The starting design was a 77-residue helical minibinder, modelled with its first two helices lying across a loop-rich surface of a bacterial HIT family hydrolase.

Target sequence: MEEPTIFEKIISGDIPADIVLDGEGFLAFRDINPQAPEHVLVIPKTKIRGIHELNLLDAETLYAFMQGIRKTALHLGLEEGGYRVVFNTGKDAQQSVDYIHAHILGGRAMTWPPG

Starting binder sequence: GEEERQALIREMAEAIVAHWKEALEAFKKGELTRKQAENYLASFENYAEQIKDKPYLRDLYQQVLDLIRQMEEELAR

Folding the sequences together gives this model.
């Protein structure tokens, strides 16, 4: 049995976080090492480990999570300037927490290529 | 253990407070919109509620309360 991830602890309230939105099926909180003027993580309240496990979510849960990303970007005021959404999956993407999370990056021009 | 957990939480709180100080200064310089500043204010208030009863964060809690006051003053201008 593995210990809960830090994101599970944030959901339960064990570890305080800079919460931006707490919605049905998702939680959005600011990354503590921001890489853009707006850098917010959005996670579903049902644990899966990454994109490779999307098949484990039912359609309603997946929809709520994806709408959480949209609602958070809207809440942050990023629709006019635009934003980037990133899912890092696995070692080559440097996924550091074994819990799916979307990075919302905005408030500046984003560079290309992405990596 | 519990000491390591509290150290992690404190390190996170220090980073969060530093970021909020930068946000306040950005708003004073006209680099944030009023909506963005209002979002930060709501976030400060939520975070304050999460940490107010944690003795090992008492100094940071006071800094959060001061940031709330300062942002409210800037938004009232």
């Amino acid at each position: 049995m593995e210990e809960p991830t830090i994101f599970e602890k944030i959901i339960s309230g064990d570890i305080p976080a800079d919460i931006v939105l707490d919605g049905e099926g998702f939680l959005a909180f600011r990354d503590i090492n921001p890489q853009a003027p707006e850098h917010v993580l959005v996670i579903p309240k049902t644990k899966i480990r990454g994109i490779h496990e999307l098949n484990l979510l039912d359609a309603e849960t997946l929809y709520a999570f994806m709408q959480g990303i949209r609602k958070t970007a809207l809440h942050l005021g990023l629709e006019e300037g635009g934003y980037r959404v990133v899912f890092n999956t696995g070692k080559d993407a440097q996924q550091s927490v074994d819990y799916i999370h979307a990075h919302i990056l905005g408030g500046r021009a984003m560079t290309w290529p992405p990596g | 253990g519990e000491e390591e957990r509290q150290a992690l939480i404190r390190e996170m709180a220090e980073a969060i407070v530093a970021h909020w100080k930068e946000a306040l200064e950005a708003f004073k310089k006209g680099e944030l919109t009023r909506k963005q500043a209002e979002n930060y204010l709501a976030s400060f208030e939520n975070y304050a509620e999460q940490i107010k009863d944690k003795p090992y964060l008492r100094d940071l809690y006071q800094q959060v309360l001061d940031l709330i006051r300062q942002m409210e003053e800037e938004l009232a201008r």

All structures here were predicted, and every outcome reflects a computed assessment of the interface rather than a measurement.

The binder's Ile9, Tyr47, Gln50, Ile51 and Lys54 gathered around the target's Pro16, while its Trp20 and Ser43 hydrogen-bonded to target Asp18. Along helix 1, Arg5 reached the backbone of target Asp14, Met12 lay against target Ile6 and Ile15, and Ile16 met target Asp18 and Ile32. From helix 2, Asn39 and Tyr40 engaged the target's His75 and Arg30, respectively. Each candidate was made from, and compared with, the best design so far, called the parent sequence. Mutated positions always belong to the binder.

## Candidate 1: position 19

Mutating histidine 19 to arginine made the modelled interaction much weaker. On helix 1, the histidine had only grazed target Arg30 and Pro34. Arginine rested against that proline, binder Ala15 met target Ile32, and binder Ser43 bonded to the backbone of target Ile19. These added contacts did not explain the decline.

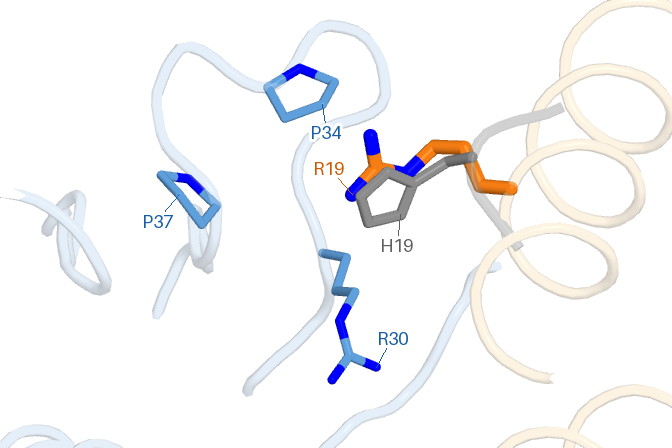
Histidine 19 to arginine beside target Arg30 and Pro34, with the old side chain gray, the new one orange and target residues blue. These views use one predicted model apiece and draw its polar contacts as dashes; the description keeps to bonds found in a majority of the models.

## Candidate 2: positions 19 and 51

With histidine 19 to asparagine and isoleucine 51 to tyrosine, the design underperformed badly in silico. Asn19 touched target Pro34 and hydrogen-bonded to the backbone of target Ile32, but Tyr51, on helix 2, lost the isoleucine's hold on target Pro16. Helix 1 also traded contacts with target Asp14, Asp18 and Ile32 for new ones at Ile15 and Pro16. Either mutation could have been responsible.

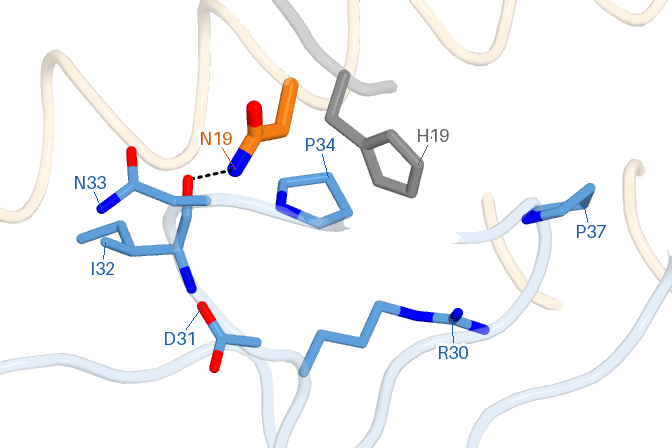
Histidine 19 to asparagine, with target Arg30, Ile32 and Pro34.

## Candidate 3: position 50

Glutamine 50 to tyrosine was expected to give a much weaker binder. From helix 2, the glutamine had leaned on target Pro16 and hydrogen-bonded to the backbone of target Ala17. The variant could not be placed reliably, perhaps because a rigid ring could not reproduce the slender amide's fit.

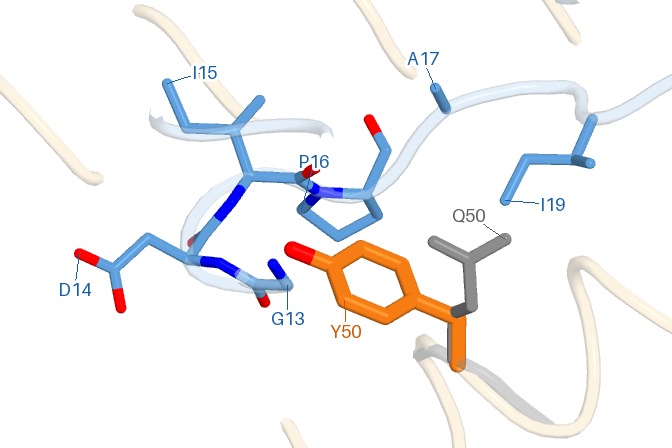
Glutamine 50 to tyrosine, overlaid on the parent's pose near target Pro16 and Ala17.

## Candidate 4: positions 20 and 43

The modelled interaction weakened sharply with tryptophan 20 to phenylalanine and serine 43 to glycine. Both original side chains had donated hydrogen bonds to target Asp18, which neither replacement could do, and no dependable binding arrangement emerged. Leaving that carboxylate without partners was a plausible cause, although glycine can also destabilize a helix.

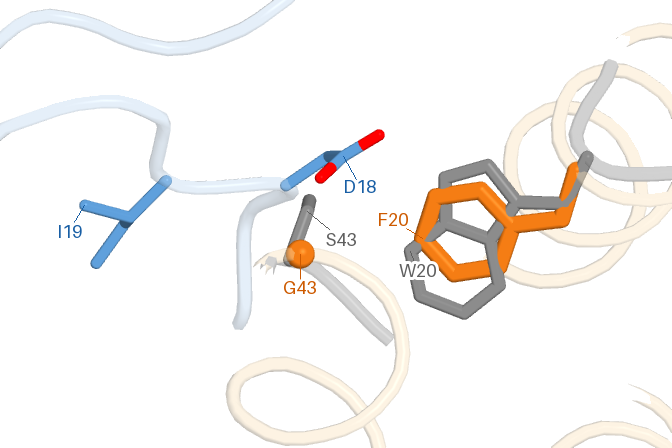
Tryptophan 20 to phenylalanine and serine 43 to glycine, superimposed on the parent's pose by target Asp18 and Ile19.

## Candidate 5: positions 19 and 70

Histidine 19 to arginine, paired with glutamine 70 to glycine, underperformed in silico. Arg19 went beyond the histidine's light touch, contacting target Pro34 and bonding to the backbone of target Ile32, while binder Ser43 again reached the backbone of target Ile19. Position 70, on helix 3, had no lasting target contact before or after. The contacts offered no clear reason for the loss.

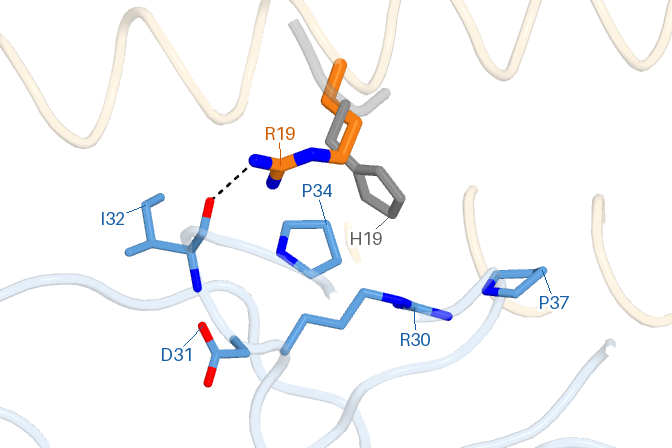
Histidine 19 to arginine among target Arg30, Ile32 and Pro34.

## Candidate 6: positions 8 and 19

Combining leucine 8 to isoleucine with histidine 19 to serine left the modelled interaction far weaker. Position 8, on helix 1, lost its faint contact with target Ile6 and Ile15, and Ser19 merely brushed target Pro34. Binder Ser43 gained a bond to the backbone of target Ile19. Such small changes did not account for so large a drop.

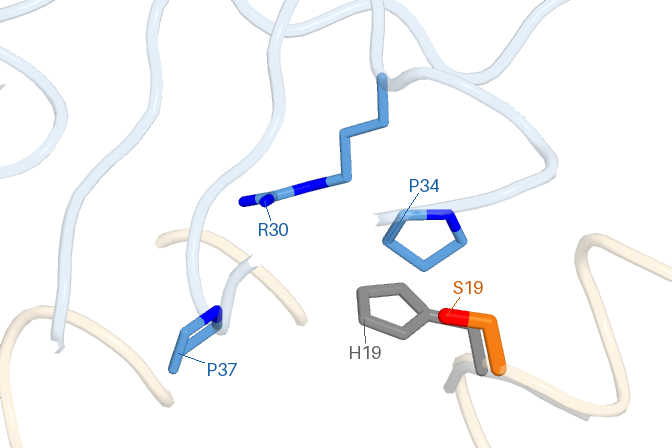
Histidine 19 to serine near target Arg30, Pro34 and Pro37.

## Candidate 7: positions 20 and 40

Tryptophan 20 to asparagine with tyrosine 40 to tryptophan was predicted to bind much more weakly. In the parent sequence, these rings had supplied both packing and hydrogen bonds to target Asp18 and Arg30, respectively. The variant's placement was uncertain. Asparagine may have been too short, or the new tryptophan a poor substitute for tyrosine's hydroxyl-bearing ring.

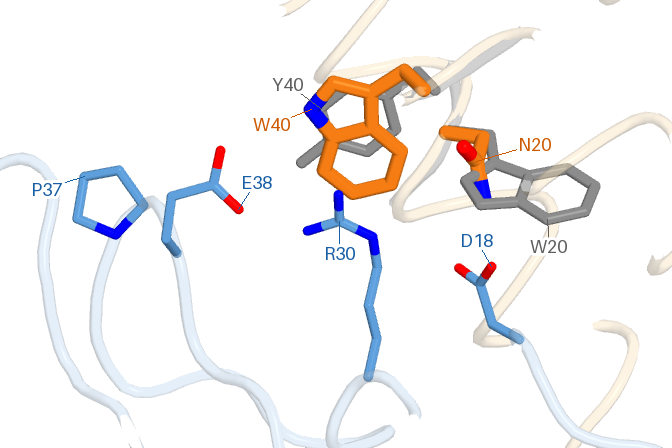
Tryptophan 20 to asparagine and tyrosine 40 to tryptophan, laid onto the parent's pose beside target Asp18 and Arg30.

## Candidate 8: position 47

Changing tyrosine 47 to histidine greatly weakened the modelled interaction. The tyrosine, on helix 2, had covered target Pro16 and Ala17, whereas the variant found no convincing position. Proline often stacks well on aromatic faces, and histidine's smaller, more polar ring probably offered less.

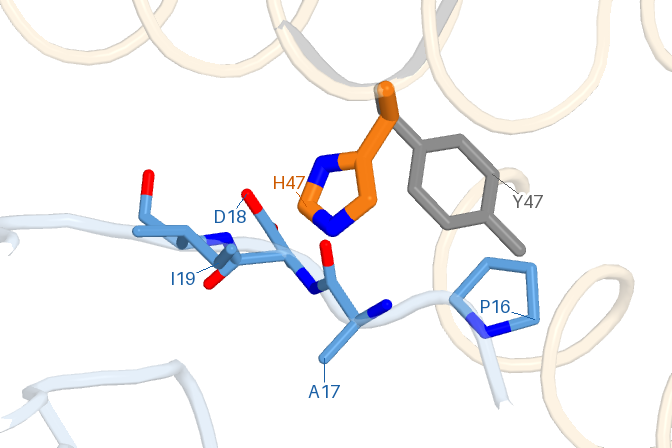
Tyrosine 47 to histidine, overlaid on the parent's pose at target Pro16 and Ala17.

## Candidate 9: position 50

Glutamine 50 to leucine underperformed by a wide margin in silico. Leucine kept a similar size but had no amide to bond with the backbone of target Ala17. The predicted arrangement was unreliable, and the result suggested that nonpolar bulk beside target Pro16 was not enough here.

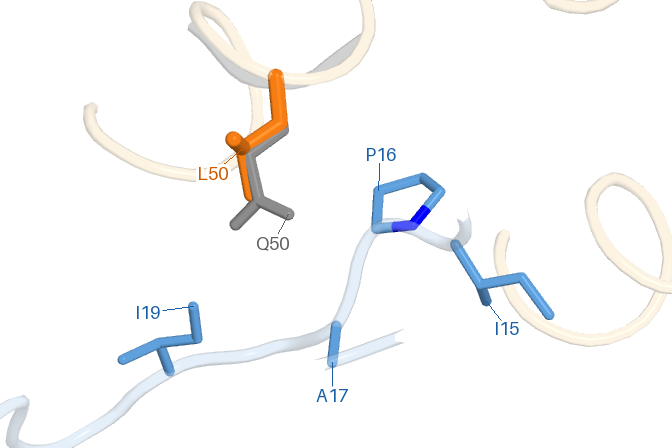
Glutamine 50 to leucine with target Ile15, Pro16 and Ala17.

## Candidate 10: position 47

A far weaker binder was expected from tyrosine 47 to arginine. A flexible, charged chain replaced the ring that had lain over target Pro16 and Ala17, and new contacts could not be assigned with confidence. As with histidine, this pointed to a need for a broad aromatic surface.

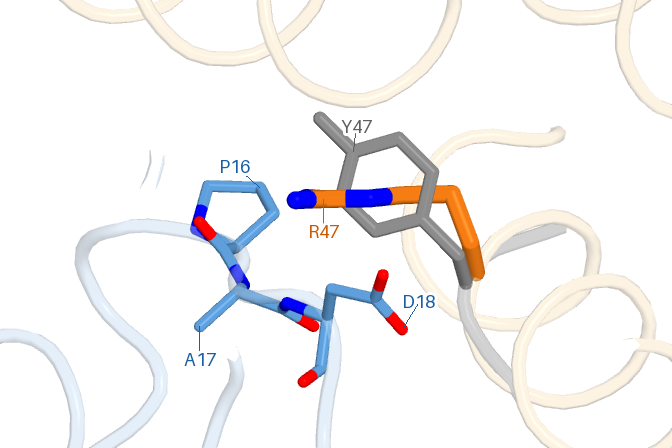
Tyrosine 47 to arginine, superimposed on the parent's pose near target Pro16, Ala17 and Asp18.

## Candidate 11: positions 16 and 47

Isoleucine 16 to lysine together with tyrosine 47 to leucine underperformed heavily in silico. The first put a charge where a nonpolar side chain had met target Asp18 and Ile32, and the second removed the ring over target Pro16. Both could have disrupted packing, but there was no trustworthy pose to inspect.

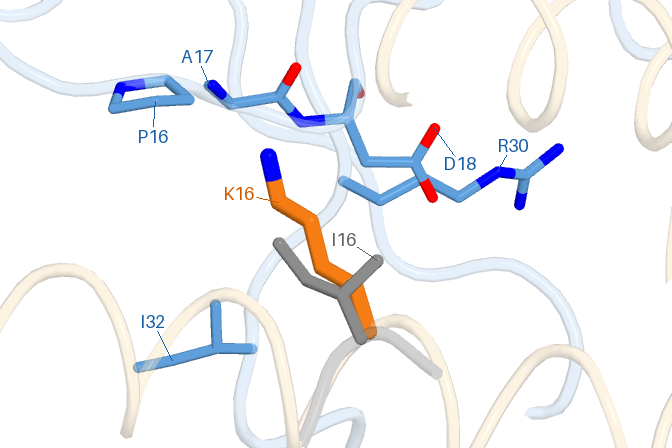
Isoleucine 16 to lysine, laid onto the parent's pose by target Asp18, Arg30 and Ile32.

## Candidate 12: positions 15 and 16

After alanine 15 to isoleucine and isoleucine 16 to glutamine, the modelled interaction was much weaker. Ala15 had scarcely reached target Ile32, while its helix 1 neighbour Ile16 had sat against it. The variant's position was unresolved. A polar residue at 16 may have spoiled that hydrophobic contact, though neither mutation was tested alone.

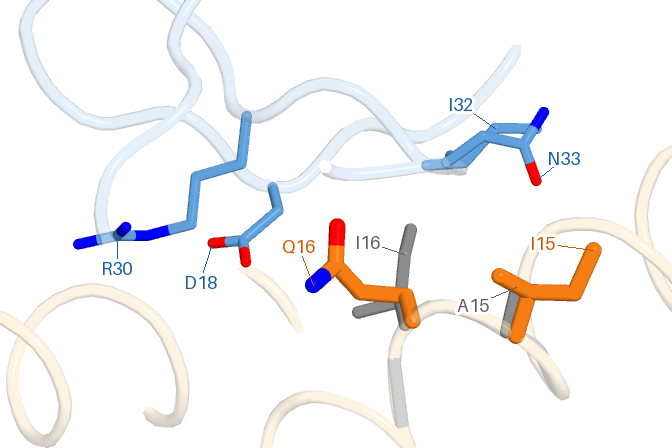
Alanine 15 to isoleucine and isoleucine 16 to glutamine, overlaid on the parent's pose near target Asp18, Ile32 and Asn33.

## Candidate 13: position 15

Alanine 15 to lysine outperformed the parent sequence in silico. Where alanine had just skimmed target Ile32, lysine lay against it and hydrogen-bonded to target Asn33. A long hydrocarbon stem with a polar tip apparently suited these neighbours, even though binder Trp20 lost its bond and packing with target Asp18. Lys15 was carried forward.

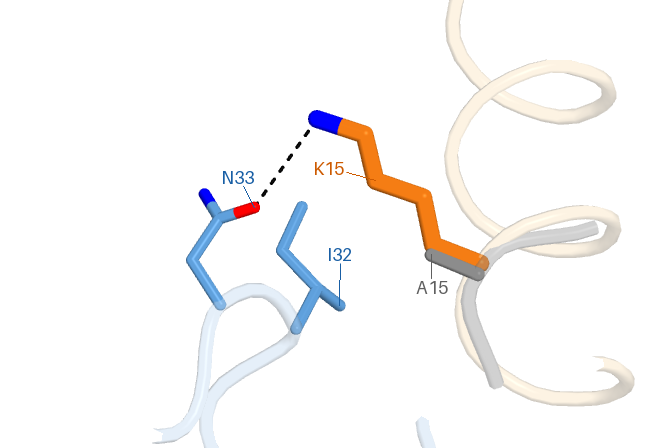
Alanine 15 to lysine beside target Ile32 and Asn33.

## Candidate 14: positions 15 and 50

Lysine 15 to tryptophan plus glutamine 50 to valine was expected to be a much weaker binder. The mutations removed the groups that had bonded to target Asn33 and the backbone of target Ala17, and the binder could not be confidently located. Earlier results made Val50 a suspect, without clearing Trp15.

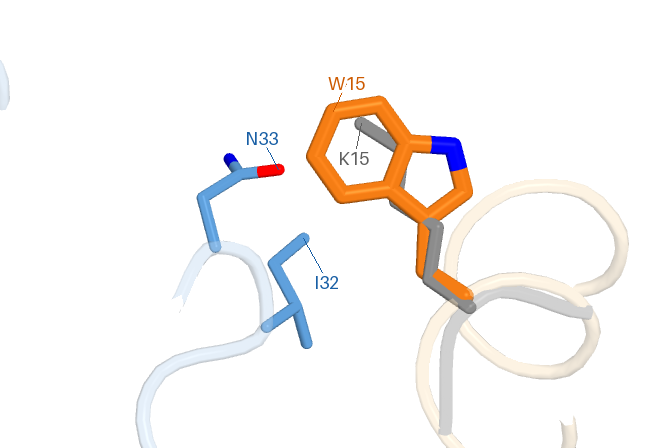
Lysine 15 to tryptophan, superimposed on the parent's pose at target Ile32 and Asn33.

## Candidate 15: position 35

Lysine 35 to arginine left the modelled interaction essentially unchanged. On helix 2, the lysine had hovered at the edge of target Leu74, His75 and Gly77. Arginine hydrogen-bonded to the backbone of that leucine, and binder Trp20 regained its contacts with target Asp18. The extra contacts brought no evident advantage, and the parent sequence stayed as it was.

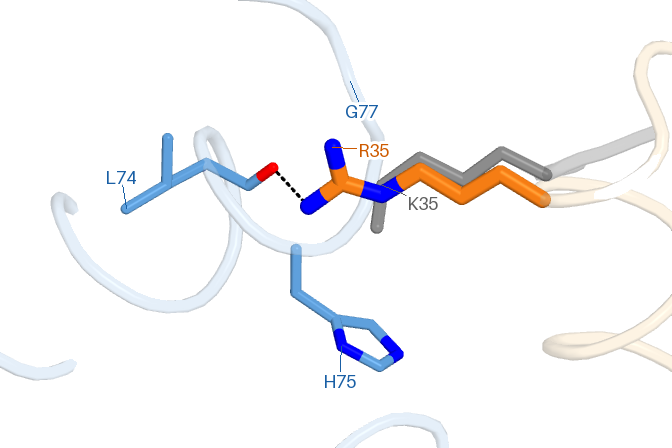
Lysine 35 to arginine near target Leu74, His75 and Gly77.

## Candidate 16: position 43

Serine 43 to methionine underperformed severely in silico. The small serine had bonded to target Asp18, whereas the variant had no well-defined placement. Methionine lacked the hydroxyl and may also have crowded this polar patch.

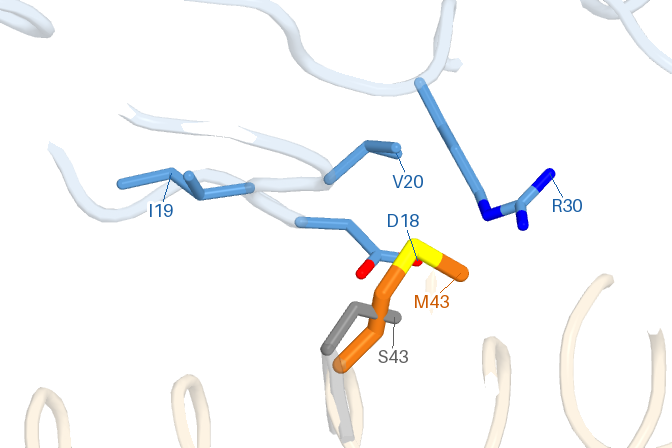
Serine 43 to methionine, laid onto the parent's pose among target Asp18, Ile19 and Arg30.

## Candidate 17: positions 20 and 35

Tryptophan 20 to tyrosine with lysine 35 to arginine made the modelled interaction stronger. Trp20 had been only marginally in contact with target Asp18, but Tyr20 pressed against it and formed a hydrogen bond. Arg35 again bonded to the backbone of target Leu74, and binder Ser43 switched partners from target Asp18 to Arg30. Since Arg35 alone had made little difference, the gain probably depended on tyrosine, by itself or with the arginine; its hydroxyl may have reached the carboxylate more readily. Both mutations were kept.

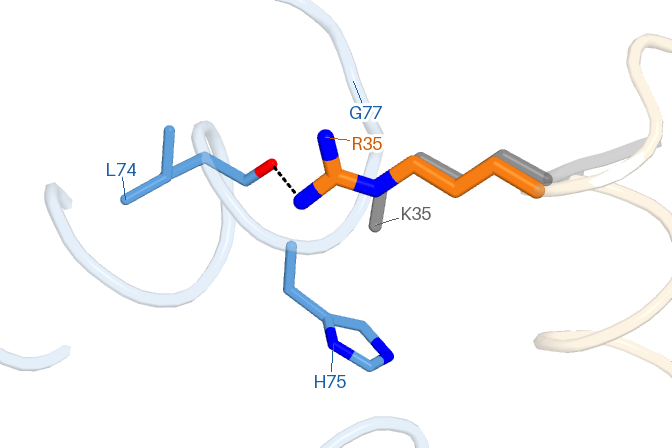
Lysine 35 to arginine alongside target Leu74, His75 and Gly77.

## Candidate 18: position 19

Histidine 19 to arginine was expected to be a stronger binder than the parent sequence, and it was carried forward. The histidine had lightly touched target Asp18 and Arg30. Arginine settled against target Pro34, although its positive charge came close to that of target Arg30. The same proline contact had accompanied a large loss in candidate 1, so it did not explain the reversal. The effect apparently depended on the background, which now included Lys15, Tyr20 and Arg35.

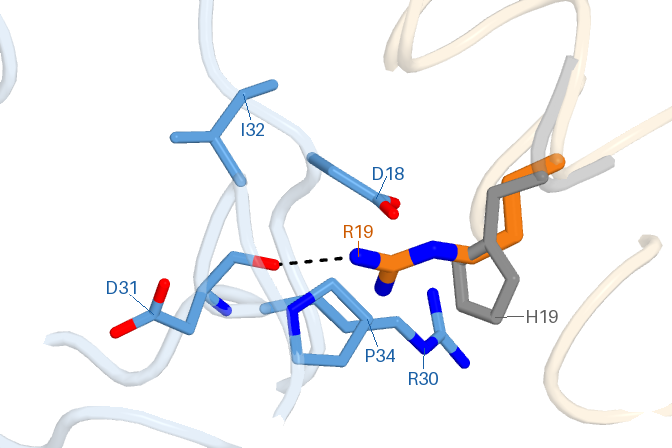
Histidine 19 to arginine with target Asp18, Arg30 and Pro34.

## Candidate 19: position 50

With glutamine 50 to aspartate, the modelled interaction became far weaker. The binder adopted a different pose, in which position 50 left target Pro16 and Ala17, contacted target Glu24 and bonded to its backbone, and formed a salt bridge with target Lys71. Shorter, charged and lacking an amide donor, aspartate probably could not maintain the original arrangement.

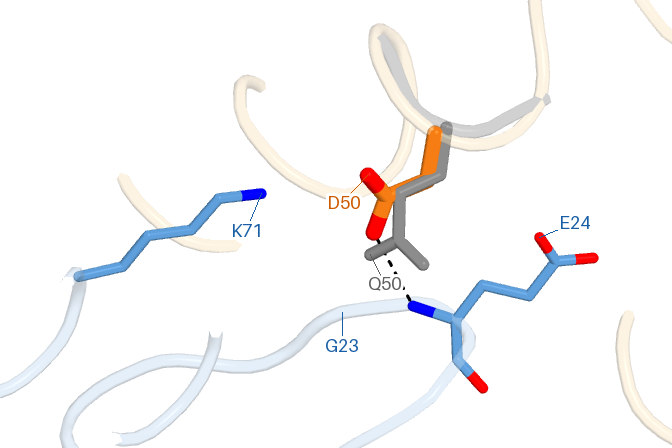
Glutamine 50 to aspartate near target Glu24 and Lys71, with the old binder laid onto the new pose.

## The resulting design

Candidate 18 was the best overall and far outperformed the starting design in silico. It carried alanine 15 to lysine, histidine 19 to arginine, tryptophan 20 to tyrosine and lysine 35 to arginine.

Final binder sequence: GEEERQALIREMAEKIVARYKEALEAFKKGELTRRQAENYLASFENYAEQIKDKPYLRDLYQQVLDLIRQMEEELAR

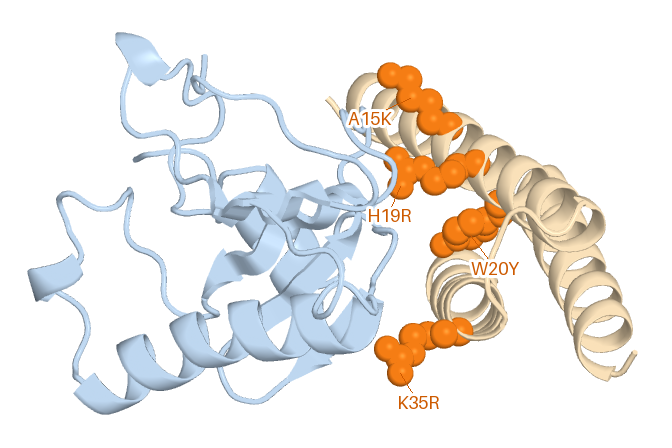
The whole final complex, with the target pale blue, the binder pale orange and side chains that differ from the start as orange spheres.

The predictions favored a binder that enclosed the target's loop from Ile15 to Ala17. Binder Ile9, Met12 and Ile51 supplied nonpolar packing, Tyr47 a broad aromatic face, and Gln50 an amide that reached the backbone. Every candidate that altered position 47 or 50 was predicted to bind much more weakly.

Around target Asp18 and Arg30, the models preferred hydrogen-bonding side chains: tyrosine at binder position 20 and a small serine at 43, which ended up bonded to target Arg30 and the backbone of target Ile19. Binder Ile16 and Tyr40 added packing, though they were changed only in paired mutations. Beside target Ile32 and Asn33, a long, polar-tipped lysine was favored at position 15. Arginine at 19 helped only once the other retained mutations were present, while arginine at 35 was neutral alone.

The predictions argued against replacing the ring at 47 or the amide at 50, removing the hydroxyl at 43 and, more tentatively, making position 16 polar. They also cautioned against treating an added contact as proof of improvement, or assuming that a mutation would behave alike in every parent sequence.